Researcher: The target is the RRM domain of human nuclear RNA export factor 5: WFKVTIPYGIKYDKAWLMNSIQSNCSVPFTPVDFHYIRNRACFFVQVASAASALKDVSYKIYDDENQKICIFVSHFTAPY

The starting nanobody, numbered sequentially rather than by an antibody scheme, is: EVQLLESGGGEVQPGGSLRLSCAASGFTLGNYRMSWYRQAPGKQREWVSTILSLGSTSYAESVKGRFTISRDNAKNTLYLQMSSLRAEDTAVYYCATIILELIPGGRFLRKYYWGQGTLVTVKP

Modelled complex:
């Protein structure tokens, strides 16, 4: 599994954030266990190719205030 | 509600050109990854081309250099410009998108939306 973390992700609508990332991701993914923790948005993906594609869209997606969205991806054993 | 309507299919001679259109409603096409697929009789549906929301394009090797995906965001319409058409390009062509939908329990469902298709026939 891979953990995906978006700093300051709490300011974004959940559905908007996921579809904005999906729309620019070369590999389709399904986010697992999407949640907010502190100021971050977090979710998991199981497939390494999806994790790699998510890394590649970091700082490429703009929000409503023309700020770039940062995406971190790290290895994770399981979300439960 | 999300709808996709393809048009522009027809009969052409080998080496000919067609432009397919896909009119989208119920969502802003420019904010989503959009794709073309095709299905020849008796074959599995195959991926043809994708345009990402930020405009990056990709193509199946069999159509690279002959087909061009594009869009007009003001008209909410996706295009496929086909040139140098061959008999092997004969198929029903579909436009498609992926939308992540929230379902009860706060989970995401990855849902594919498809048009009804438009037939392209390249005569021998």
């Amino acid at each position: 599994w891979f953990k995906v973390t978006i700093p300051y992700g709490i300011k974004y609508d959940k559905a908007w954030l996921m579809n904005s990332i999906q729309s620019n991701c070369s590999v389709p993914f399904t986010p697992v266990d999407f949640h907010y923790i502190r100021n971050r948005a977090c979710f998991f993906v199981q497939v390494a190719s999806a994790a790699s594609a998510l890394k590649d869209v970091s700082y490429k997606i703009y929000d409503d205030e023309n700020q770039k969205i940062c995406i971190f991806v790290s290895h994770f054993t399981a979300p439960y | 509600e999300v709808q996709l309507l393809e048009s522009g299919g027809g009969e052409v001679q080998p080496g000919g050109s067609l432009r397919l259109s896909c009119a989208a409603s119920g969502f802003t096409l420019g904010n989503y990854r959009m794709s073309w697929y095709r299905q020849a009789p008796g074959k599995q549906r195959e991926w043809v081309s994708t345009i990402l929301s930020l405009g990056s394009t990709s193509y199946a090797e069999s159509v690279k250099g002959r087909f061009t995906i594009s869009r007009d965001n003001a008209k909410n319409t996706l295009y496929l410009q086909m040139s140098s058409l061959r008999a092997e390009d004969t198929a029903v062509y579909y436009c498609a998108t992926i939308i992540l939908e929230l379902i009860p329990g706060g989970r995401f469902l990855r849902k594919y939306y498809w048009g009804q298709g438009t037939l392209v026939t390249v005569k021998p």

Modeller: All structures and changes in binding here are computed predictions, not measurements.

Researcher: Is R33Q, in the binder's CDR1, predicted to strengthen or weaken binding?

Modeller: It is predicted to strengthen it, so this variant becomes the current lead. Arginine rests against target S23 and hydrogen-bonds to the backbone of C25. Glutamine keeps those contacts and also bonds to the backbone of target Q22. The shorter, neutral amide may suit the backbone groups exposed where the target's helix gives way to a loop.

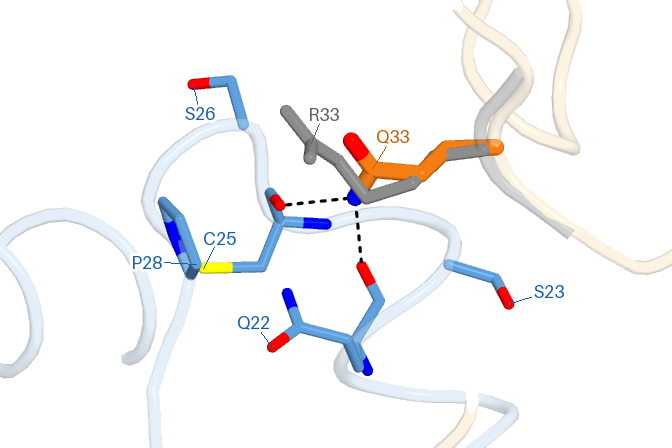
R33Q beside target Q22, S23 and C25, with the old side chain gray, the new one orange and target residues blue. The close-ups each come from a single predicted structure, whose polar contacts are dashed; the text goes by what most predictions agree on, which may be fewer bonds.

Researcher: What would you expect from G106N in CDR3?

Modeller: Expect stronger binding, probably, and the substitution carries forward. Glycine has no settled contact with the target, whereas asparagine hydrogen-bonds to target K14. Giving that lysine a polar partner plausibly explains the gain.

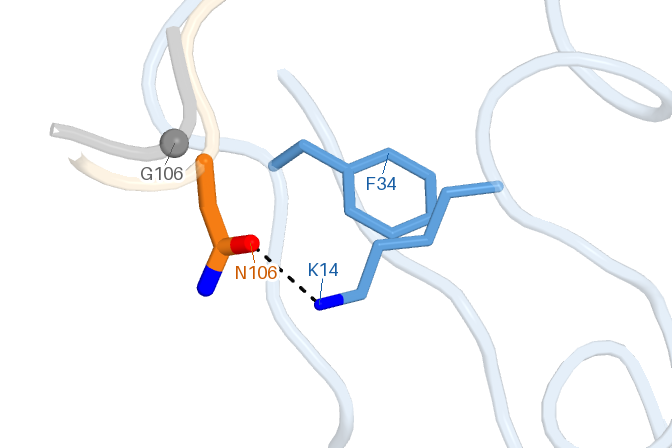
G106N near target K14 and F34.

Researcher: Is Y32D with S53G an upgrade over the current lead?

Modeller: No, it's a large predicted downgrade. In the lead, CDR1's Y32 lies against target N19, while CDR2's S53 touches target S23 and shares a backbone hydrogen bond with it. The variant has no reliable bound arrangement. Losing the aromatic ring or loosening CDR2 with glycine could each be responsible.

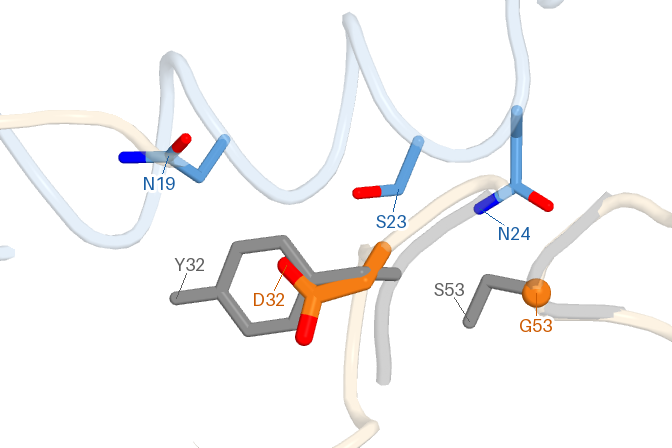
Y32D and S53G overlaid on the lead's pose, near target N19, S23 and N24.

Researcher: Is Q33R with L102D an upgrade?

Modeller: No, a predicted downgrade. In CDR3, aspartate keeps leucine's contact with target K14 and adds a salt bridge, but binder N106 loses its hydrogen bond to that lysine. Arginine trades the backbone bond to target Q22 for one to S26 and reaches P28, while binder L100 leaves target F29. The new salt bridge may simply displace a useful interaction, though the substitutions can't be judged separately.

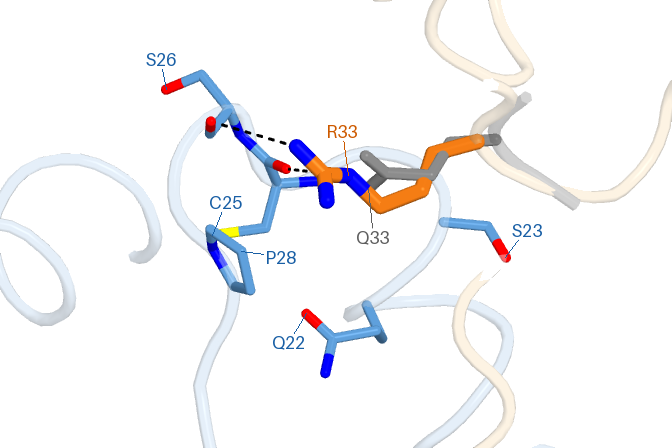
Q33R among target Q22, C25, S26 and P28.

Researcher: Is L102Q alone predicted to strengthen or weaken binding?

Modeller: It is predicted to weaken it greatly. Glutamine still lies against target K14, and binder S53 gains a hydrogen bond to target N24. However, binder I98 loses target P28, and binder F108 loses target F34. Leucine may suit the lysine's hydrocarbon stem while helping to seat the rest of CDR3.

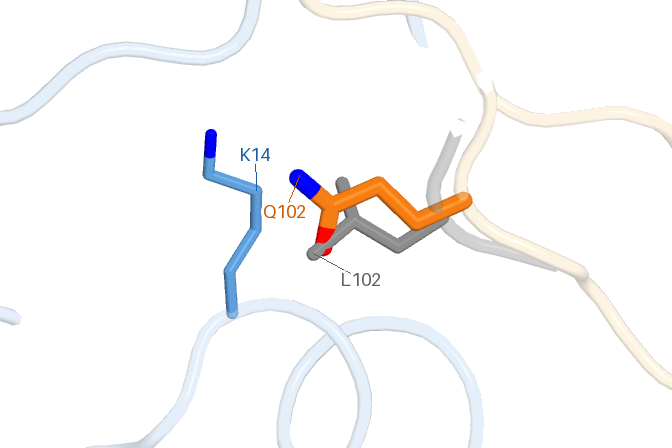
L102Q beside target K14.

Researcher: What would you expect from N31S together with L54F?

Modeller: Expect much weaker binding, likely. In the lead, the backbone of CDR1's N31 bonds to target S23, and CDR2's L54 meets target N24 through both packing and a backbone bond. The variant can't be placed with confidence. A rigid phenyl ring might crowd this edge of the site, but the serine could also contribute.

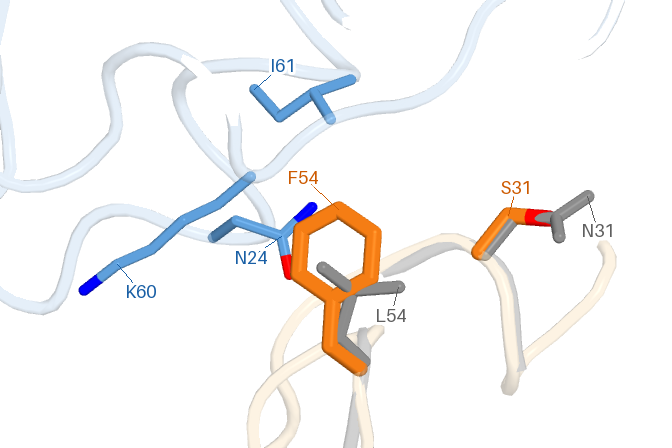
N31S and L54F overlaid on the lead's pose, with target N24, K60 and I61.

Researcher: Does Y32N with L100P improve on the current lead?

Modeller: No, it's a steep downgrade in predicted binding, with no dependable pose. Binder L100, in CDR3, nestles against target M18, Q22, F29 and P31, and its backbone bonds to N19. Proline has less reach, restricts the backbone and lacks an amide hydrogen. The ring of binder Y32 also disappears from beside target N19, so either change could hurt.

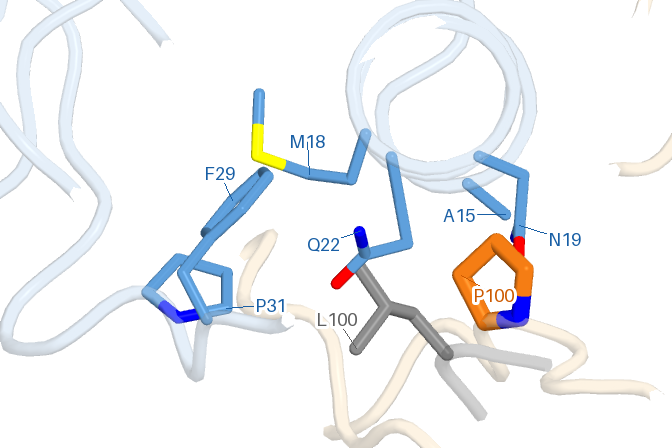
L100P overlaid on the lead's pose, among target M18, N19, Q22, F29 and P31.

Researcher: Is Y32S with I98T an upgrade?

Modeller: No, a large predicted downgrade. Serine removes the ring that covers target N19, and threonine shrinks the CDR3 side chain that meets target Q22 and P28. Both sacrifice nonpolar surface, a plausible cost, but the modelled complex is too uncertain to show new contacts.

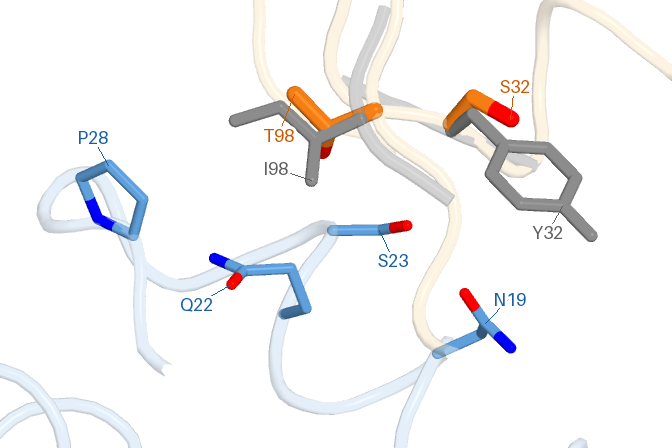
Y32S and I98T overlaid on the lead's pose, near target N19, Q22 and P28.

Researcher: Is Q33H with F108Y predicted to strengthen or weaken binding?

Modeller: It is predicted to weaken it sharply, and no trustworthy pose emerges. Histidine may not reproduce glutamine's bonds to the target backbone at Q22 and C25. Tyrosine adds a hydroxyl to a CDR3 ring surrounded by target K14, A15, M18, P31 and F34, a largely nonpolar patch. This round can't apportion the loss.

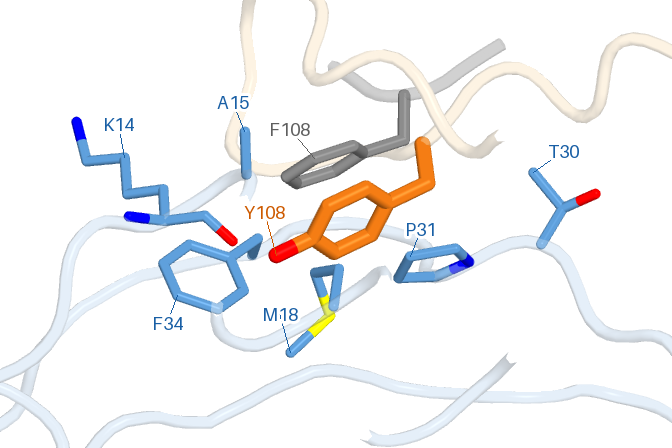
F108Y overlaid on the lead's pose, among target K14, A15, M18, P31 and F34.

Researcher: What would you expect from L102Y?

Modeller: Expect weaker binding, likely. Tyrosine still touches target K14, but binder N106 gives up its bond to that lysine for backbone bonds with target D33 and F34. Binder I98 also loses target Q22 and P28. As with glutamine, replacing this leucine seems to disturb other parts of CDR3 even though the local contact survives.

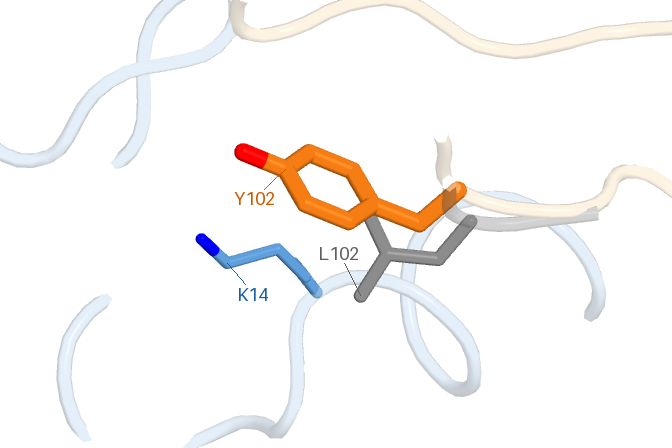
L102Y beside target K14.

Researcher: Is L100Y an upgrade over the current lead?

Modeller: No, it's a major predicted downgrade. Leucine fits among target M18, Q22, F29 and P31, whereas the tyrosine variant has no convincing placement. This substitution stands alone, so position 100 is itself sensitive. The space probably suits an aliphatic side chain better than a longer ring with a polar tip.

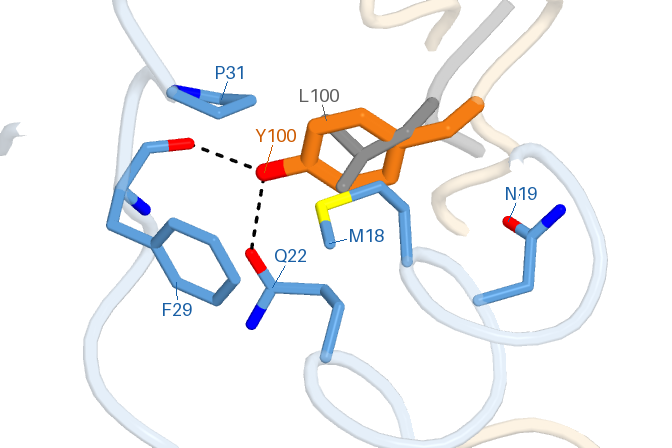
L100Y among target M18, N19, Q22, F29 and P31.

Researcher: Is Y112W, toward the end of CDR3, an upgrade?

Modeller: No, a predicted downgrade. Tyrosine only grazes target P28, and tryptophan makes no lasting contact. So small a difference in contacts doesn't explain the result.

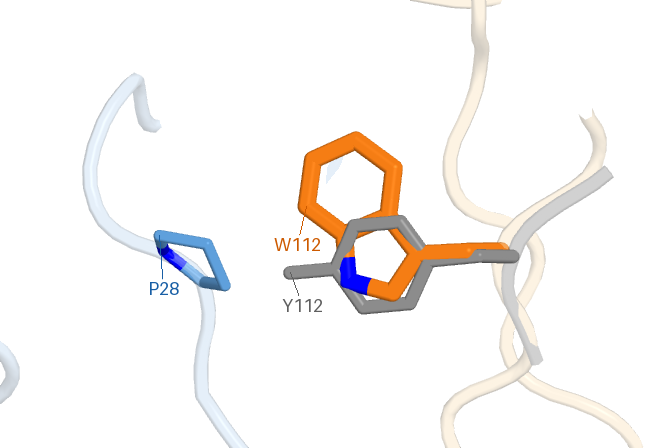
Y112W near target P28.

Researcher: Is I103L with R110V, both in CDR3, predicted to strengthen or weaken binding?

Modeller: It is predicted to strengthen it, and both join the current lead. Position 103 has no stable target contact before or after. At 110, arginine's contact with target P28 gives way to valine against T30. Binder N106 gains target F34, although binder L100 loses target F29 and P31, and binder F108 loses target A15. The loop may settle more comfortably overall, but neither substitution can claim the credit alone.

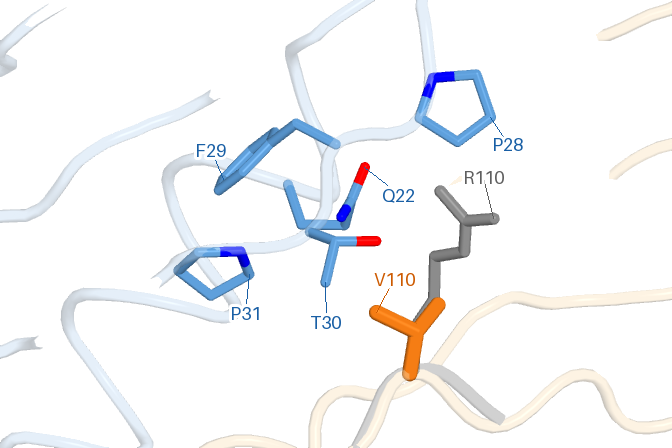
R110V near target P28, F29, T30 and P31.

Researcher: What would you expect from Y32N with L52Q?

Modeller: Expect far weaker binding, probably. Polar amides replace the tyrosine against target N19 and the CDR2 leucine against target N24, and where this variant would sit is unclear. Replacing binder Y32 again accompanies a large loss, which suggests its ring matters, although another substitution is present each time.

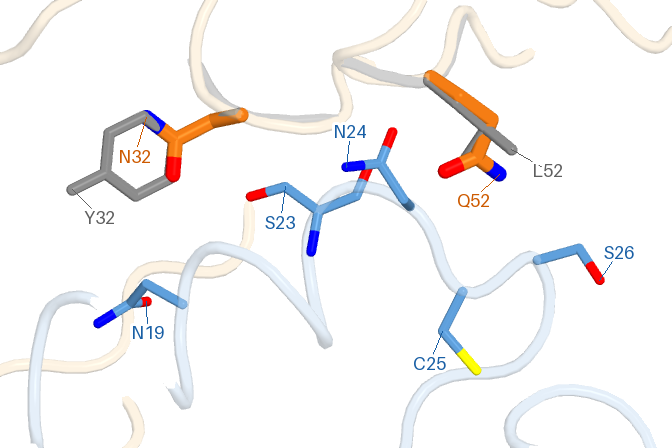
Y32N and L52Q overlaid on the lead's pose, near target N19, N24 and S26.

Researcher: Is F108Y by itself an upgrade over the current lead?

Modeller: No, it's a large predicted downgrade. The ring still meets target K14, M18, P31 and F34, and it even gains a hydrogen bond to the backbone of K14. The contacts alone don't account for the loss. Perhaps stripping water from the hydroxyl costs more than that bond repays.

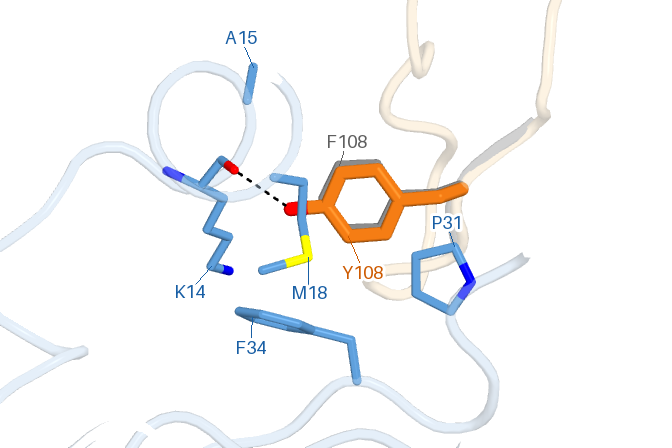
F108Y among target K14, M18, P31 and F34.

Researcher: Is N106D with V110R an upgrade?

Modeller: No, more of a sidegrade in the predictions, so the lead stays. Aspartate replaces asparagine's hydrogen bond to target K14 with a salt bridge but loses F34. Arginine touches target P28 and hydrogen-bonds to T30, where valine only packs. Binder L100 regains target F29 and P31, and the backbone of binder S53 bonds to target N24. The substitutions may offset each other, or each may matter little.

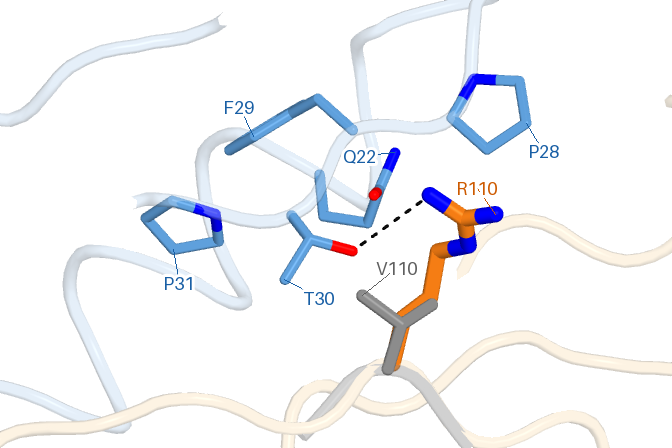
V110R near target P28, F29, T30 and P31.

Researcher: Is I98Y predicted to strengthen or weaken binding?

Modeller: It is predicted to weaken it severely. Tyrosine keeps isoleucine's contacts with target Q22 and P28 and adds a hydrogen bond to the backbone of C25. Meanwhile, binder Q33 loses its bonds to the target backbone at Q22 and C25. The larger side chain appears to intrude on a site that CDR1 already serves.

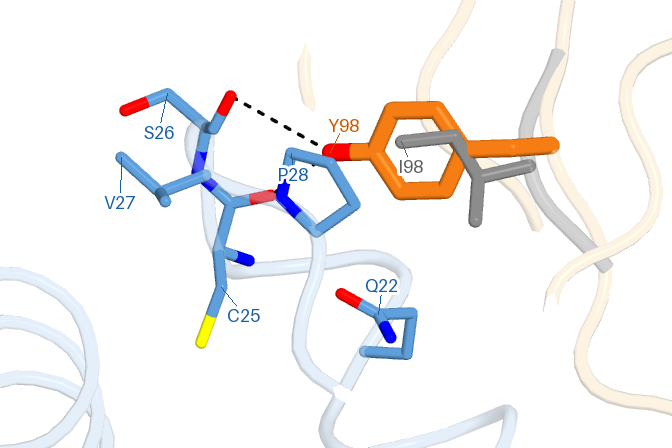
I98Y beside target Q22, C25 and P28.

Researcher: What would you expect from Q33R with N106D?

Modeller: Expect stronger binding, probably, and both carry forward. Aspartate forms the salt bridge with target K14, this time keeping F34. Arginine gives up the bond to target Q22 but retains S23 and C25, reaches P28, and bonds to S23 through its own backbone. Binder L52 also gains target S26, and binder L100 regains target P31. Glutamine is favored at 33 in the first round, so either aspartate outweighs a cost of arginine or the preference shifts with the surrounding residues.

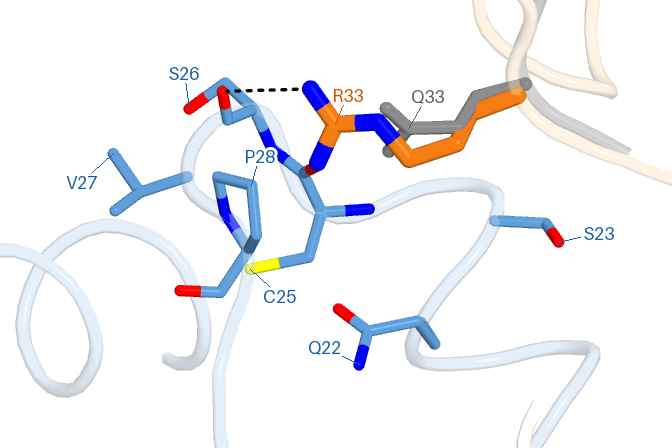
Q33R among target Q22, S23, C25 and P28.

Researcher: Is L54I an upgrade over the current lead?

Modeller: No, it's a sideways move in predicted binding, and leucine stays. Isoleucine preserves the backbone hydrogen bond to target N24 but loses the packing against N24 and K60. That suggests this packing contributes little.

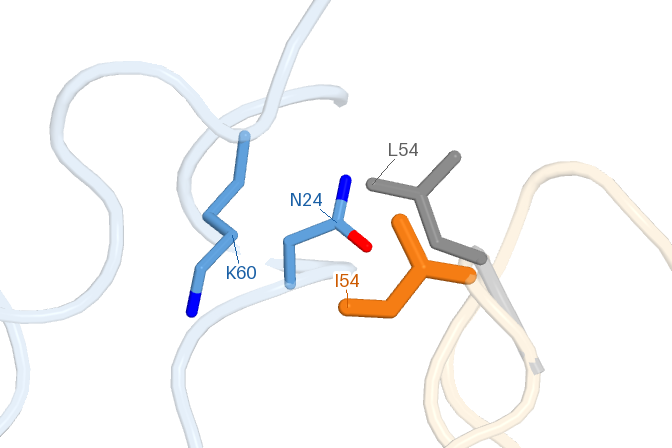
L54I near target N24 and K60.

Researcher: Which design comes out best overall?

Modeller: The best carries I103L, G106D and R110V relative to the start, with arginine back at 33. It is predicted to bind far better than the starting nanobody, and its interface is modelled with confidence. Its sequence is: EVQLLESGGGEVQPGGSLRLSCAASGFTLGNYRMSWYRQAPGKQREWVSTILSLGSTSYAESVKGRFTISRDNAKNTLYLQMSSLRAEDTAVYYCATIILELLPGDRFLVKYYWGQGTLVTVKP

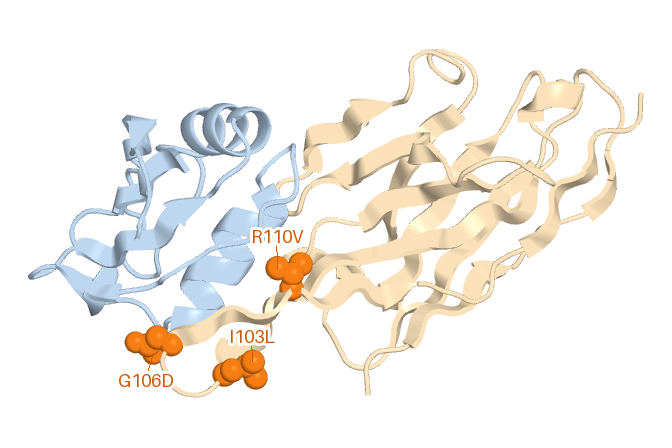
The whole final complex, with the target pale blue, the binder pale orange and side chains that differ from the start shown as orange spheres.

Researcher: What does this target want from a binder?

Modeller: The predictions favor a closely fitted, nonpolar CDR3 against the target's helix and neighboring loop. That means binder I98 against target Q22 and P28, binder L100 against target M18, Q22 and P31, binder L102 along target K14, and binder F108 among target K14, M18, P31 and F34. Tyrosine is unfavorable at each of these binder positions, as is glutamine at 102.

Around that core, they favor a polar partner for target K14 at binder position 106, either asparagine or, alongside binder R33, aspartate. Binder position 33 suits glutamine or arginine, both able to donate a hydrogen bond to the backbone of target C25. Binder V110, against target T30, is favored together with binder L103.

They also favor keeping binder Y32 against target N19, and binder N31, L52 and S53 around target S23 and N24, although that evidence comes only from paired substitutions. Binder position 54 accepts leucine or isoleucine. Above all, the predictions argue against adding bulk or polarity to the nonpolar core, even when doing so offers a new hydrogen bond.